Interviewer: The target is a YozE SAM-like domain-containing protein from an Anaerolineales bacterium: MKFKEWLLKQKERKDSVGTLARALADVDPRKFGRDSRRRKPDEHRRWARIVTRYGTMAHVQAFNQAWREFSKTQASREKTA

The starting nanobody, numbered sequentially, is: QVQLQESGGGLVQAGGSLRLSCAAAGRISRLINIGWFRQAPGKEREFVGTMRWYSGTTYYADSVKGRFIISRDNAKNTVYLQMNSLKPEDTAVYYCAANRVFSFEEEYYIYWGQGTQVTVSS

This is the structural model for those sequences.
């Protein structure tokens, strides 16, 4: 599961992760902004760059929490092969 | 590095329509949101609606949903606010504003036009 797919399921939350989910709902990381690198960065680095450049401090803090929660689901999926 | 210029304000009767224009110049490709705020006499400035520059997706305050439409002419770098079914309570100075962050909160809009007066008579 991609981070954005997971994040969109958080849109109804009333906490900071919910606020972030609603703020990023229409953001496509593949088409967003200028991409000066040809090779694909890892998903975490790509999203971190977007949120750091265009987010508020509250968005950055929420992103750190959201990524921790998402990573738990990603680790489970990687172990089920 | 972004200049915004509103036009199209004026006097209109209740139930009427008016289209505001916001011409944008400068580094507009780096904008995240461009949209509209308004300030009625004696009231705090309030959010009207905004467009995500990247996607064209629009967001509106509840008080104007279904009556106001934000659109864009990419060839002219111009954003429009089509105001329909106008009410006297829509009377205000309307500001075009833009930012470079995802937030729609007014404090994060850093580029502002001069404002254009809209007066809706009974």
């Amino acid at each position: 599961m991609k981070f954005k797919e997971w994040l969109l399921k958080q849109k109804e939350r009333k906490d900071s992760v919910g606020t972030l989910a609603r703020a990023l709902a229409d953001v496509d990381p593949r088409k967003f902004g200028r991409d000066s690198r040809r090779r694909k960065p890892d998903e975490h680095r790509r999203w971190a760059r977007i949120v750091t450049r265009y987010g508020t401090m509250a968005h950055v803090q929420a992103f750190n929490q959201a990524w921790r929660e998402f990573s738990k689901t990603q680790a489970s999926r990687e172990k089920t092969a | 590095q972004v200049q915004l210029q509103e036009s199209g304000g004026g006097l209109v009767q209740a139930g009427g329509s008016l289209r505001l224009s916001c011409a944008a110049a400068g580094r507009i490709s780096r904008l995240i949101n461009i949209g509209w705020f308004r300030q009625a006499p004696g009231k705090e400035r309030e959010f009207v609606g905004t467009m995500r520059w990247y996607s064209g997706t629009t967001y509106y305050a509840d008080s104007v949903k279904g009556r106001f439409i934000i659109s864009r002419d990419n060839a002219k770098n111009t954003v429009y606010l089509q105001m329909n079914s106008l009410k006297p309570e829509d009377t205000a100075v309307y500001y075009c504003a833009a930012n470079r962050v995802f937030s729609f909160e007014e404090e994060y809009y850093i580029y502002w036009g001069q404002g254009t007066q809209v007066t809706v008579s009974s």

All structures and binding effects here are computed, not measured.

The first candidate changes binder tyrosine 54 to glycine and tyrosine 108 to arginine. The tyrosines rest against target Phe32 and Thr56, respectively. Does it bind more tightly or more loosely?

Designer: More loosely, the predictions say, with no reliable pose. Glycine leaves nothing to cover Phe32, though either edit could be responsible.

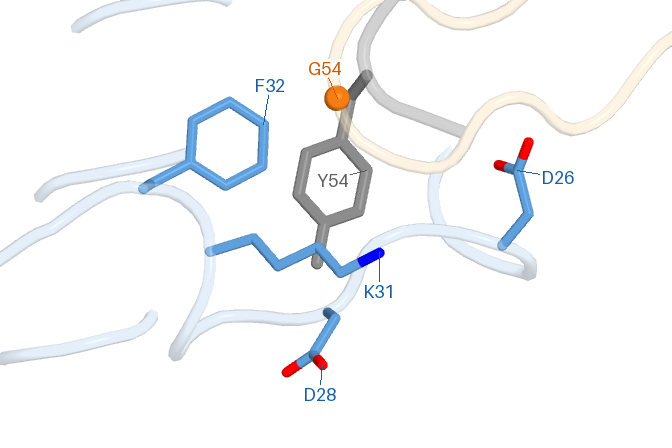
Tyrosine 54 to glycine near target Asp26 and Phe32, with old side chains gray, new ones orange and target residues blue. Each close-up shows one of several predicted models, with close polar atoms joined by dashes; only those that persist from model to model count as bonds in the text.

Interviewer: Take arginine 52 to tryptophan with tyrosine 54 to tryptophan. Besides the tyrosine's Phe32 contact, this involves CDR2's Arg52, which salt-bridges target Asp26 and hydrogen-bonds to the Ala23 backbone. An upgrade?

Designer: No, a predicted downgrade, without a dependable pose. Tryptophan cannot form that salt bridge, and two bulky rings may crowd the loop.

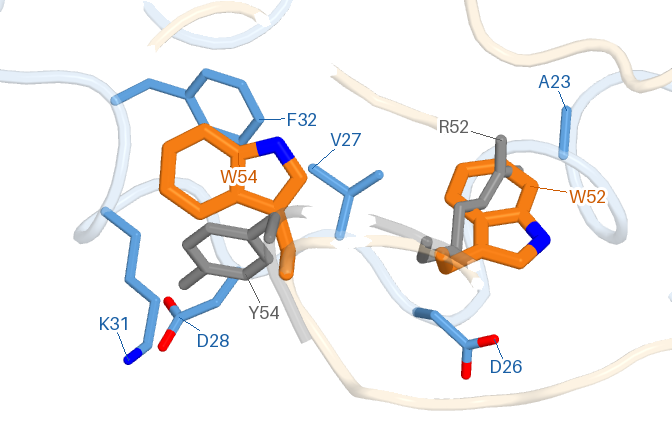
Tryptophans at 52 and 54 near target Ala23, Asp26 and Phe32.

Interviewer: Binder Arg30, in CDR1, sits near the like-charged target Arg53, and binder Tyr59 hydrogen-bonds to Asp26. Would arginine 30 to tyrosine with tyrosine 59 to tryptophan tighten or loosen the grip?

Designer: Neither, in the prediction, so the start remains the current lead. Tyr30 finds no lasting contact, and Trp59 only grazes target Arg22 and Asp26. Relieved repulsion might offset the lost bond, or both may matter little.

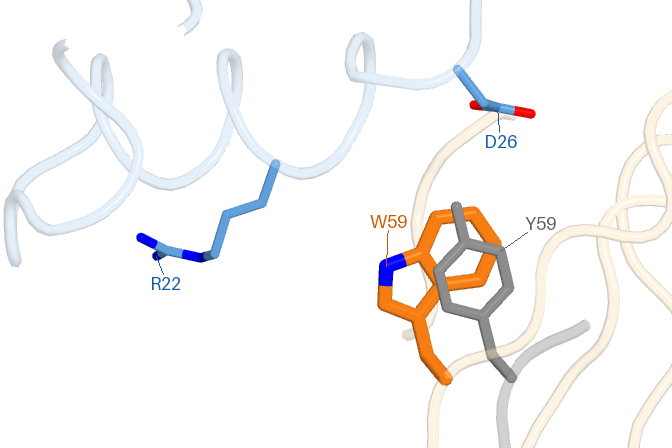
Tyrosine 59 to tryptophan beside target Arg22 and Asp26.

Interviewer: What is the net effect of tyrosine 54 to aspartate and tyrosine 108 to isoleucine, replacing the rings on target Phe32 and Thr56?

Designer: A net loss in predicted binding, with no trustworthy pose. Aspartate plausibly suits neither the nonpolar Phe32 nor the acidic Asp26 nearby, but its effect isn't isolated.

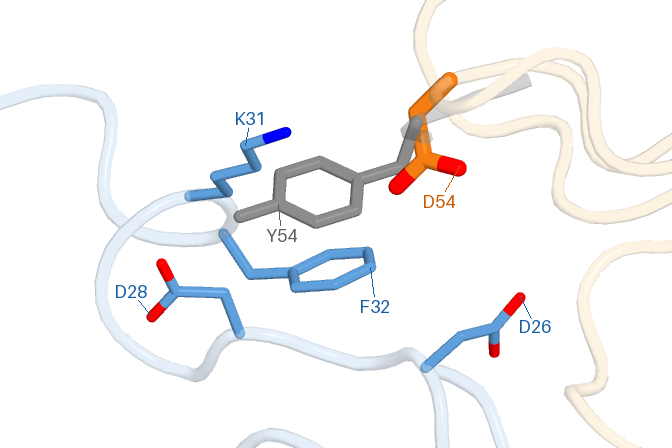
Tyrosine 54 to aspartate near target Asp26, Asp28 and Phe32.

Interviewer: Do tyrosine 54 to phenylalanine and tyrosine 59 to valine weaken the interaction? The old residues supply the Phe32 packing and a hydrogen bond to Asp26.

Designer: No, the modelled interaction tightens greatly, and this becomes the current lead. Binder Phe54 packs against target Asp26, Val27 and Phe32, while Val59 makes no steady contact. Shedding the hydroxyl may let the ring settle deeper, although the edits share the credit.

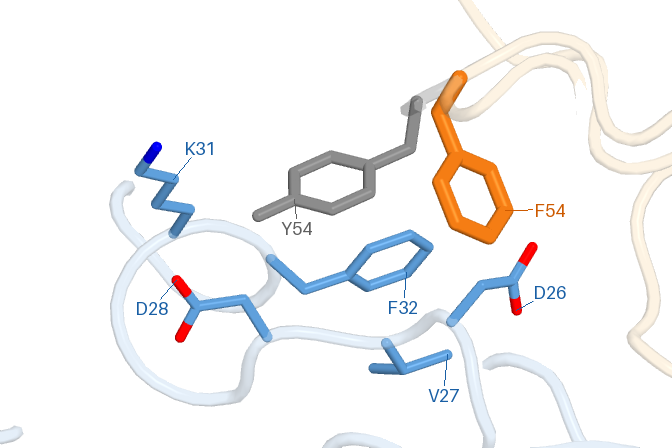
Tyrosine 54 to phenylalanine among target Asp26, Val27 and Phe32.

Interviewer: Next come arginine 52 to lysine and serine 103 to asparagine. The arginine holds target Asp26 and Ala23, and the serine, in CDR3, brushes target Thr56 and His59. Is binding tightened or loosened?

Designer: Greatly loosened, by the look of the prediction, and the pose is uncertain. Lysine keeps the charge but may not reach both partners as arginine's forked tip can. Asparagine could equally be responsible.

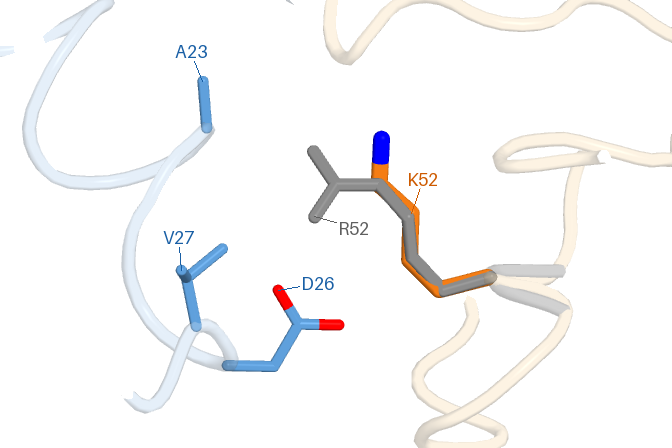
Arginine 52 to lysine, overlaid on the earlier pose, near target Ala23 and Asp26.

Interviewer: Binder Ile32 lies against target Phe32 and Tyr54, and binder Phe54 covers Asp26, Val27 and Phe32. With isoleucine 32 to leucine and phenylalanine 54 to glycine, is binding tighter or looser than the current lead's?

Designer: Far looser, as computed, with no convincing pose. Deleting the ring probably uncovers the nonpolar patch, so leucine's own effect is unclear.

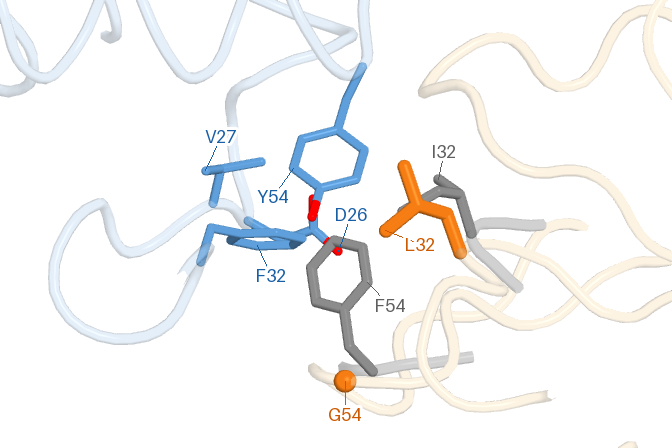
Isoleucine 32 to leucine and phenylalanine 54 to glycine near target Val27, Phe32 and Tyr54.

Interviewer: Is phenylalanine 102 to valine with serine 103 to valine an upgrade? The serine only skims Thr56 and His59. The ring nestles among target Leu24, Val27, Phe32, Ile50 and Tyr54, and its backbone hydrogen-bonds to that tyrosine's.

Designer: No, a steep predicted downgrade, in a different pose. Val102 makes a backbone bond with target Ala23 and meets Tyr54 and His59, while Val103 takes over target Val27, Phe32 and Tyr54. Small branched side chains apparently cannot replace one pocket-filling ring.

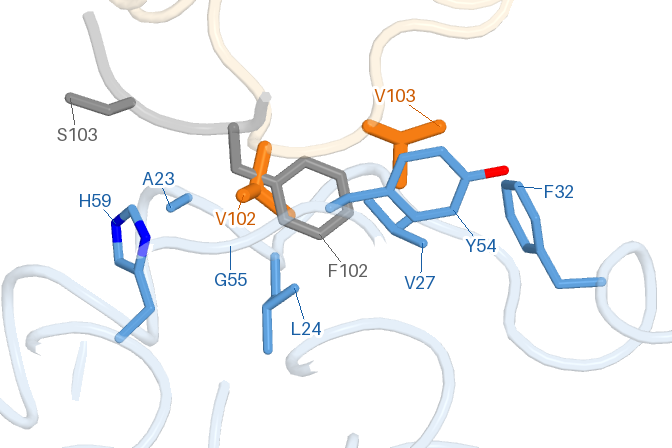
Valines at 102 and 103 near target Ala23, Val27, Phe32, Tyr54 and His59.

Interviewer: Would valine 101 to asparagine tighten or loosen the grip? This CDR3 valine leans on target Tyr54.

Designer: Tighten it, according to the model, making this the current lead. Asn101 hydrogen-bonds to the backbone of target Tyr54 and Gly55 and packs against Gly55. Its amide seems to satisfy exposed backbone where the helix ends, which valine's side chain cannot do.

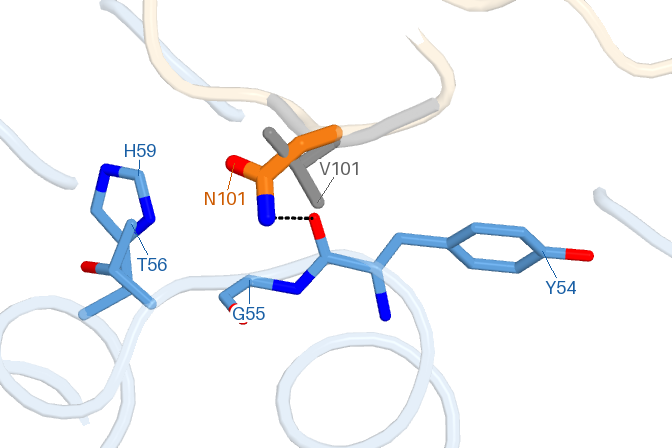
Valine 101 to asparagine beside target Tyr54 and Gly55.

Interviewer: What is the net effect of isoleucine 32 to threonine and serine 103 to threonine? The isoleucine touches target Phe32 and Tyr54, and the serine lies at the edge of Thr56 and His59.

Designer: A large computed loss, and no settled pose. Threonine may be too polar for the aromatic pair, too bulky at 103, or both.

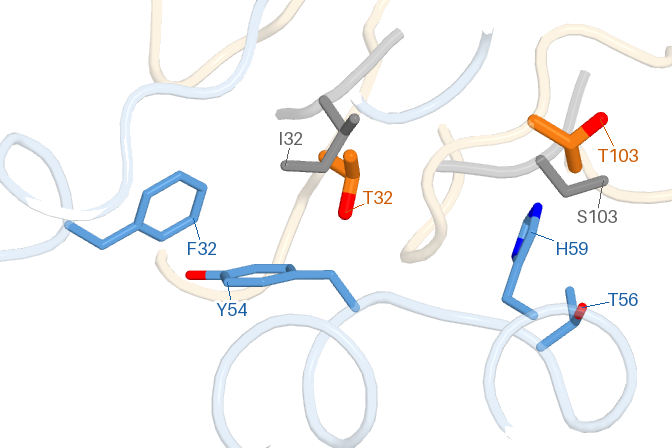
Threonines at 32 and 103 near target Phe32, Tyr54, Thr56 and His59.

Interviewer: Do phenylalanine 54 to isoleucine and asparagine 101 to aspartate weaken the interaction? These replace the ring on target Asp26, Val27 and Phe32 and the amide bonded to the Tyr54 and Gly55 backbone.

Designer: Yes, severely, in a prediction that yields no reliable pose. Aspartate cannot donate hydrogen bonds as the amide does, and isoleucine lacks a flat face. Either could explain it.

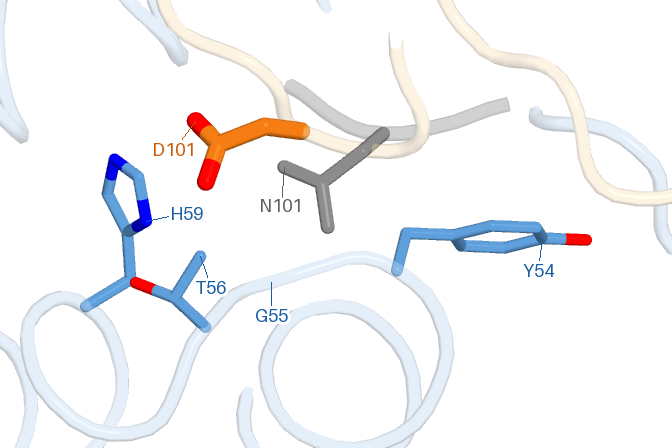
Asparagine 101 to aspartate beside target Tyr54 and Gly55.

Interviewer: With only arginine 52 to glutamate, at the contact with target Asp26 and Ala23, is binding tightened or loosened?

Designer: Sharply loosened, the model suggests, with no credible pose. The salt bridge presumably gives way to repulsion between two acids.

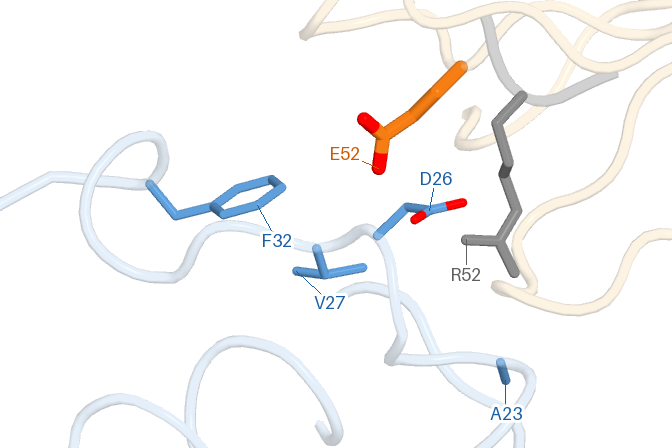
Arginine 52 to glutamate near target Ala23 and Asp26.

Interviewer: And serine 103 to asparagine alone, where the serine lightly touches target Thr56 and His59? Tighter or looser?

Designer: Much looser, as predicted. Asn103 grazes the same residues, but binder Asn101 loses its bond to target Tyr54, and Phe102 loses target Phe32. The larger side chain may shift the loop. This edit could also account for the earlier loss alongside Lys52.

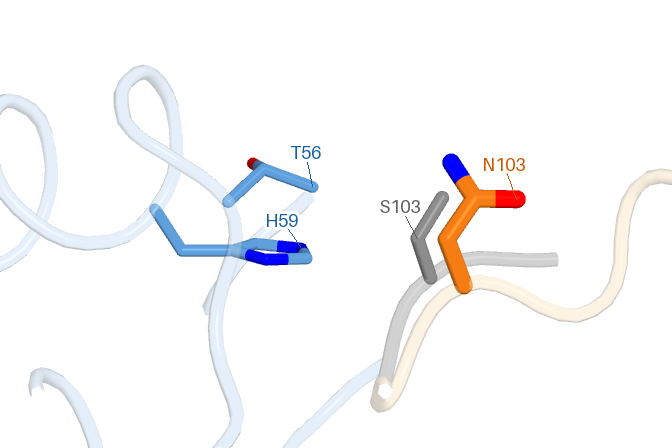
Serine 103 to asparagine beside target Thr56 and His59.

Interviewer: Is phenylalanine 54 to histidine with tyrosine 108 to phenylalanine an upgrade? The first sits on target Asp26, Val27 and Phe32, the second on Thr56.

Designer: No, a modelled downgrade. Phe108 still packs against Thr56, but binder His54 holds no steady contact. That points to histidine being too polar for this patch, though it isn't tested alone.

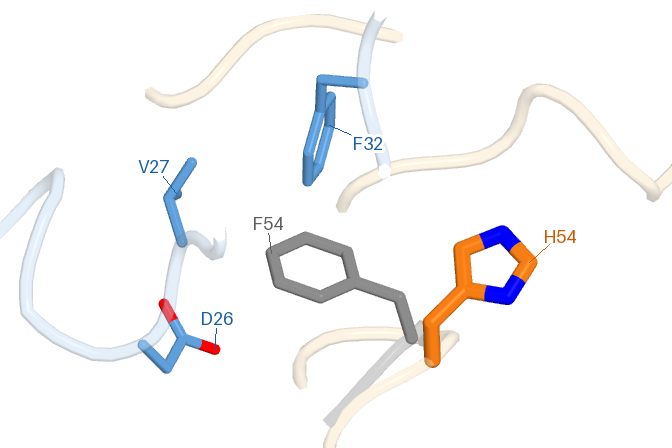
Phenylalanine 54 to histidine near target Asp26, Val27 and Phe32.

Interviewer: Would arginine 30 to asparagine with phenylalanine 104 to isoleucine tighten or loosen the grip? The arginine is near target Arg53, and the phenylalanine has no consistent target contact.

Designer: Tighten it, by prediction, so this is now the current lead. Asn30 brushes target Arg53 and Tyr54, and Ile104 also lacks steady contact. Removing repulsion may help, but the earlier Tyr30 candidate removed it without gain, so the contacts don't settle the cause.

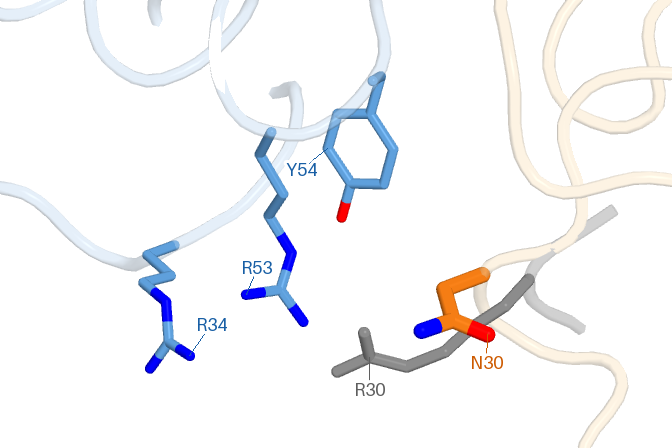
Arginine 30 to asparagine near target Arg53 and Tyr54.

Interviewer: Binder Ser55 hydrogen-bonds to target Asp26, and Phe102 sits among target Leu24, Val27, Ile50 and Tyr54. What is the net effect of serine 55 to asparagine and phenylalanine 102 to tyrosine?

Designer: A heavy loss in predicted binding, with the pose unresolved. Tyrosine may force a hydroxyl into a greasy pocket, and asparagine may not fit serine's space.

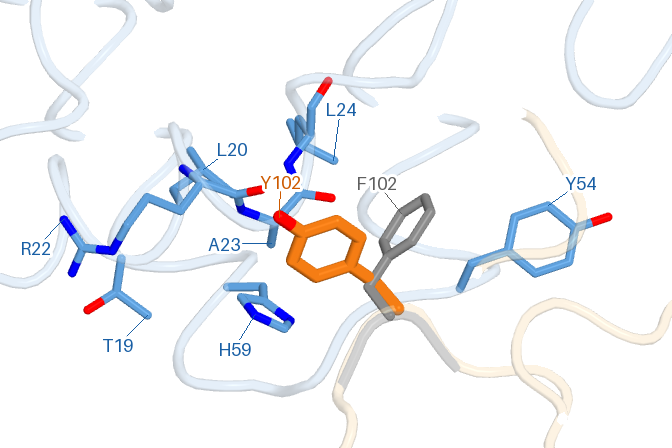
Phenylalanine 102 to tyrosine, overlaid on the earlier pose, near target Ala23, Leu24 and Tyr54.

Interviewer: Do phenylalanine 54 to lysine and serine 55 to aspartate weaken the interaction? Both old residues touch target Asp26, and the ring also covers Val27 and Phe32.

Designer: Yes, drastically, in the model, which finds no secure pose. Likely causes are a charge on the nonpolar patch and an acid facing Asp26.

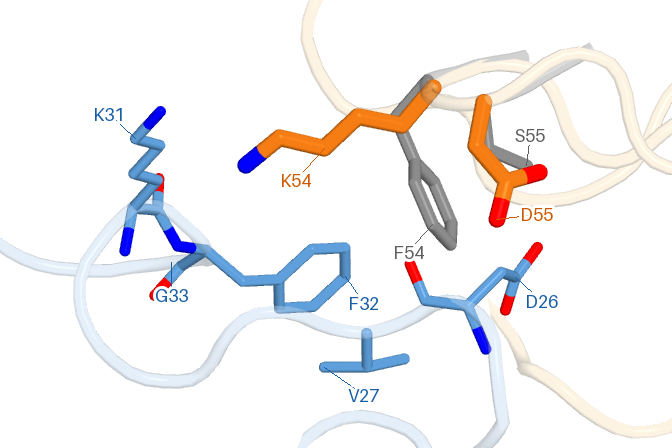
Phenylalanine 54 to lysine and serine 55 to aspartate, overlaid on the earlier pose, near target Asp26, Val27 and Phe32.

Interviewer: With serine 55 to arginine, replacing that hydrogen bond to target Asp26, is binding tightened or loosened?

Designer: Greatly loosened, the prediction indicates, again without a firm pose. Opposite charge isn't enough. With binder Arg52 already on Asp26, there is probably room only for a small partner.

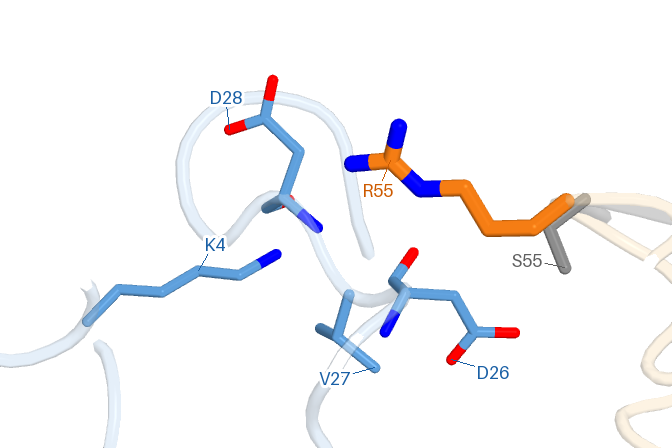
Serine 55 to arginine, overlaid on the earlier pose, near target Lys4 and Asp26.

Interviewer: Which design comes out best, and what does this target want?

Designer: The current lead, carrying Asn30, Phe54, Val59, Asn101 and Ile104. It has a confidently modelled interface and is predicted to bind far better than the start: QVQLQESGGGLVQAGGSLRLSCAAAGRISNLINIGWFRQAPGKEREFVGTMRWFSGTTVYADSVKGRFIISRDNAKNTVYLQMNSLKPEDTAVYYCAANRNFSIEEEYYIYWGQGTQVTVSS

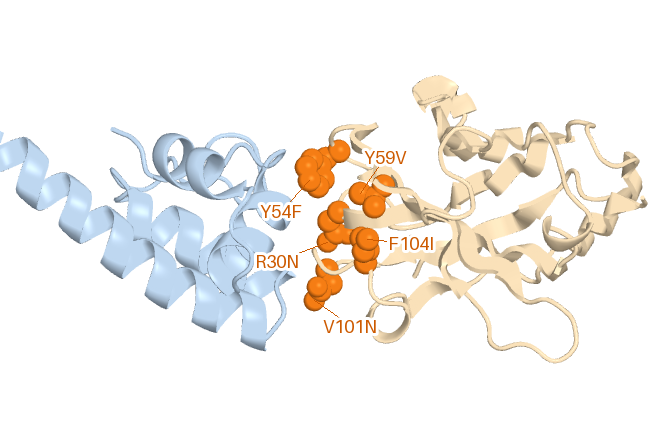
The final complex, with the target pale blue, the binder pale orange and changed side chains as orange spheres.

Designer: The predictions favor nonpolar rings at binder positions 54 and 102, the first covering target Val27 and Phe32, the second filling the pocket of Leu24, Val27, Ile50 and Tyr54. Binder Ile32 adds nonpolar packing beside them, and Tyr108 rests on target Thr56.

Around that core they favor precise polar partners: Arg52, Ser55 and Thr57 for target Asp26, and Asn101 for the Gly55 backbone. A neutral residue at 30 may help.

They disfavor an acid at 52 and larger side chains at 55 or 103. On the weaker evidence of paired edits, they also disfavor shrinking either phenylalanine or making it more polar.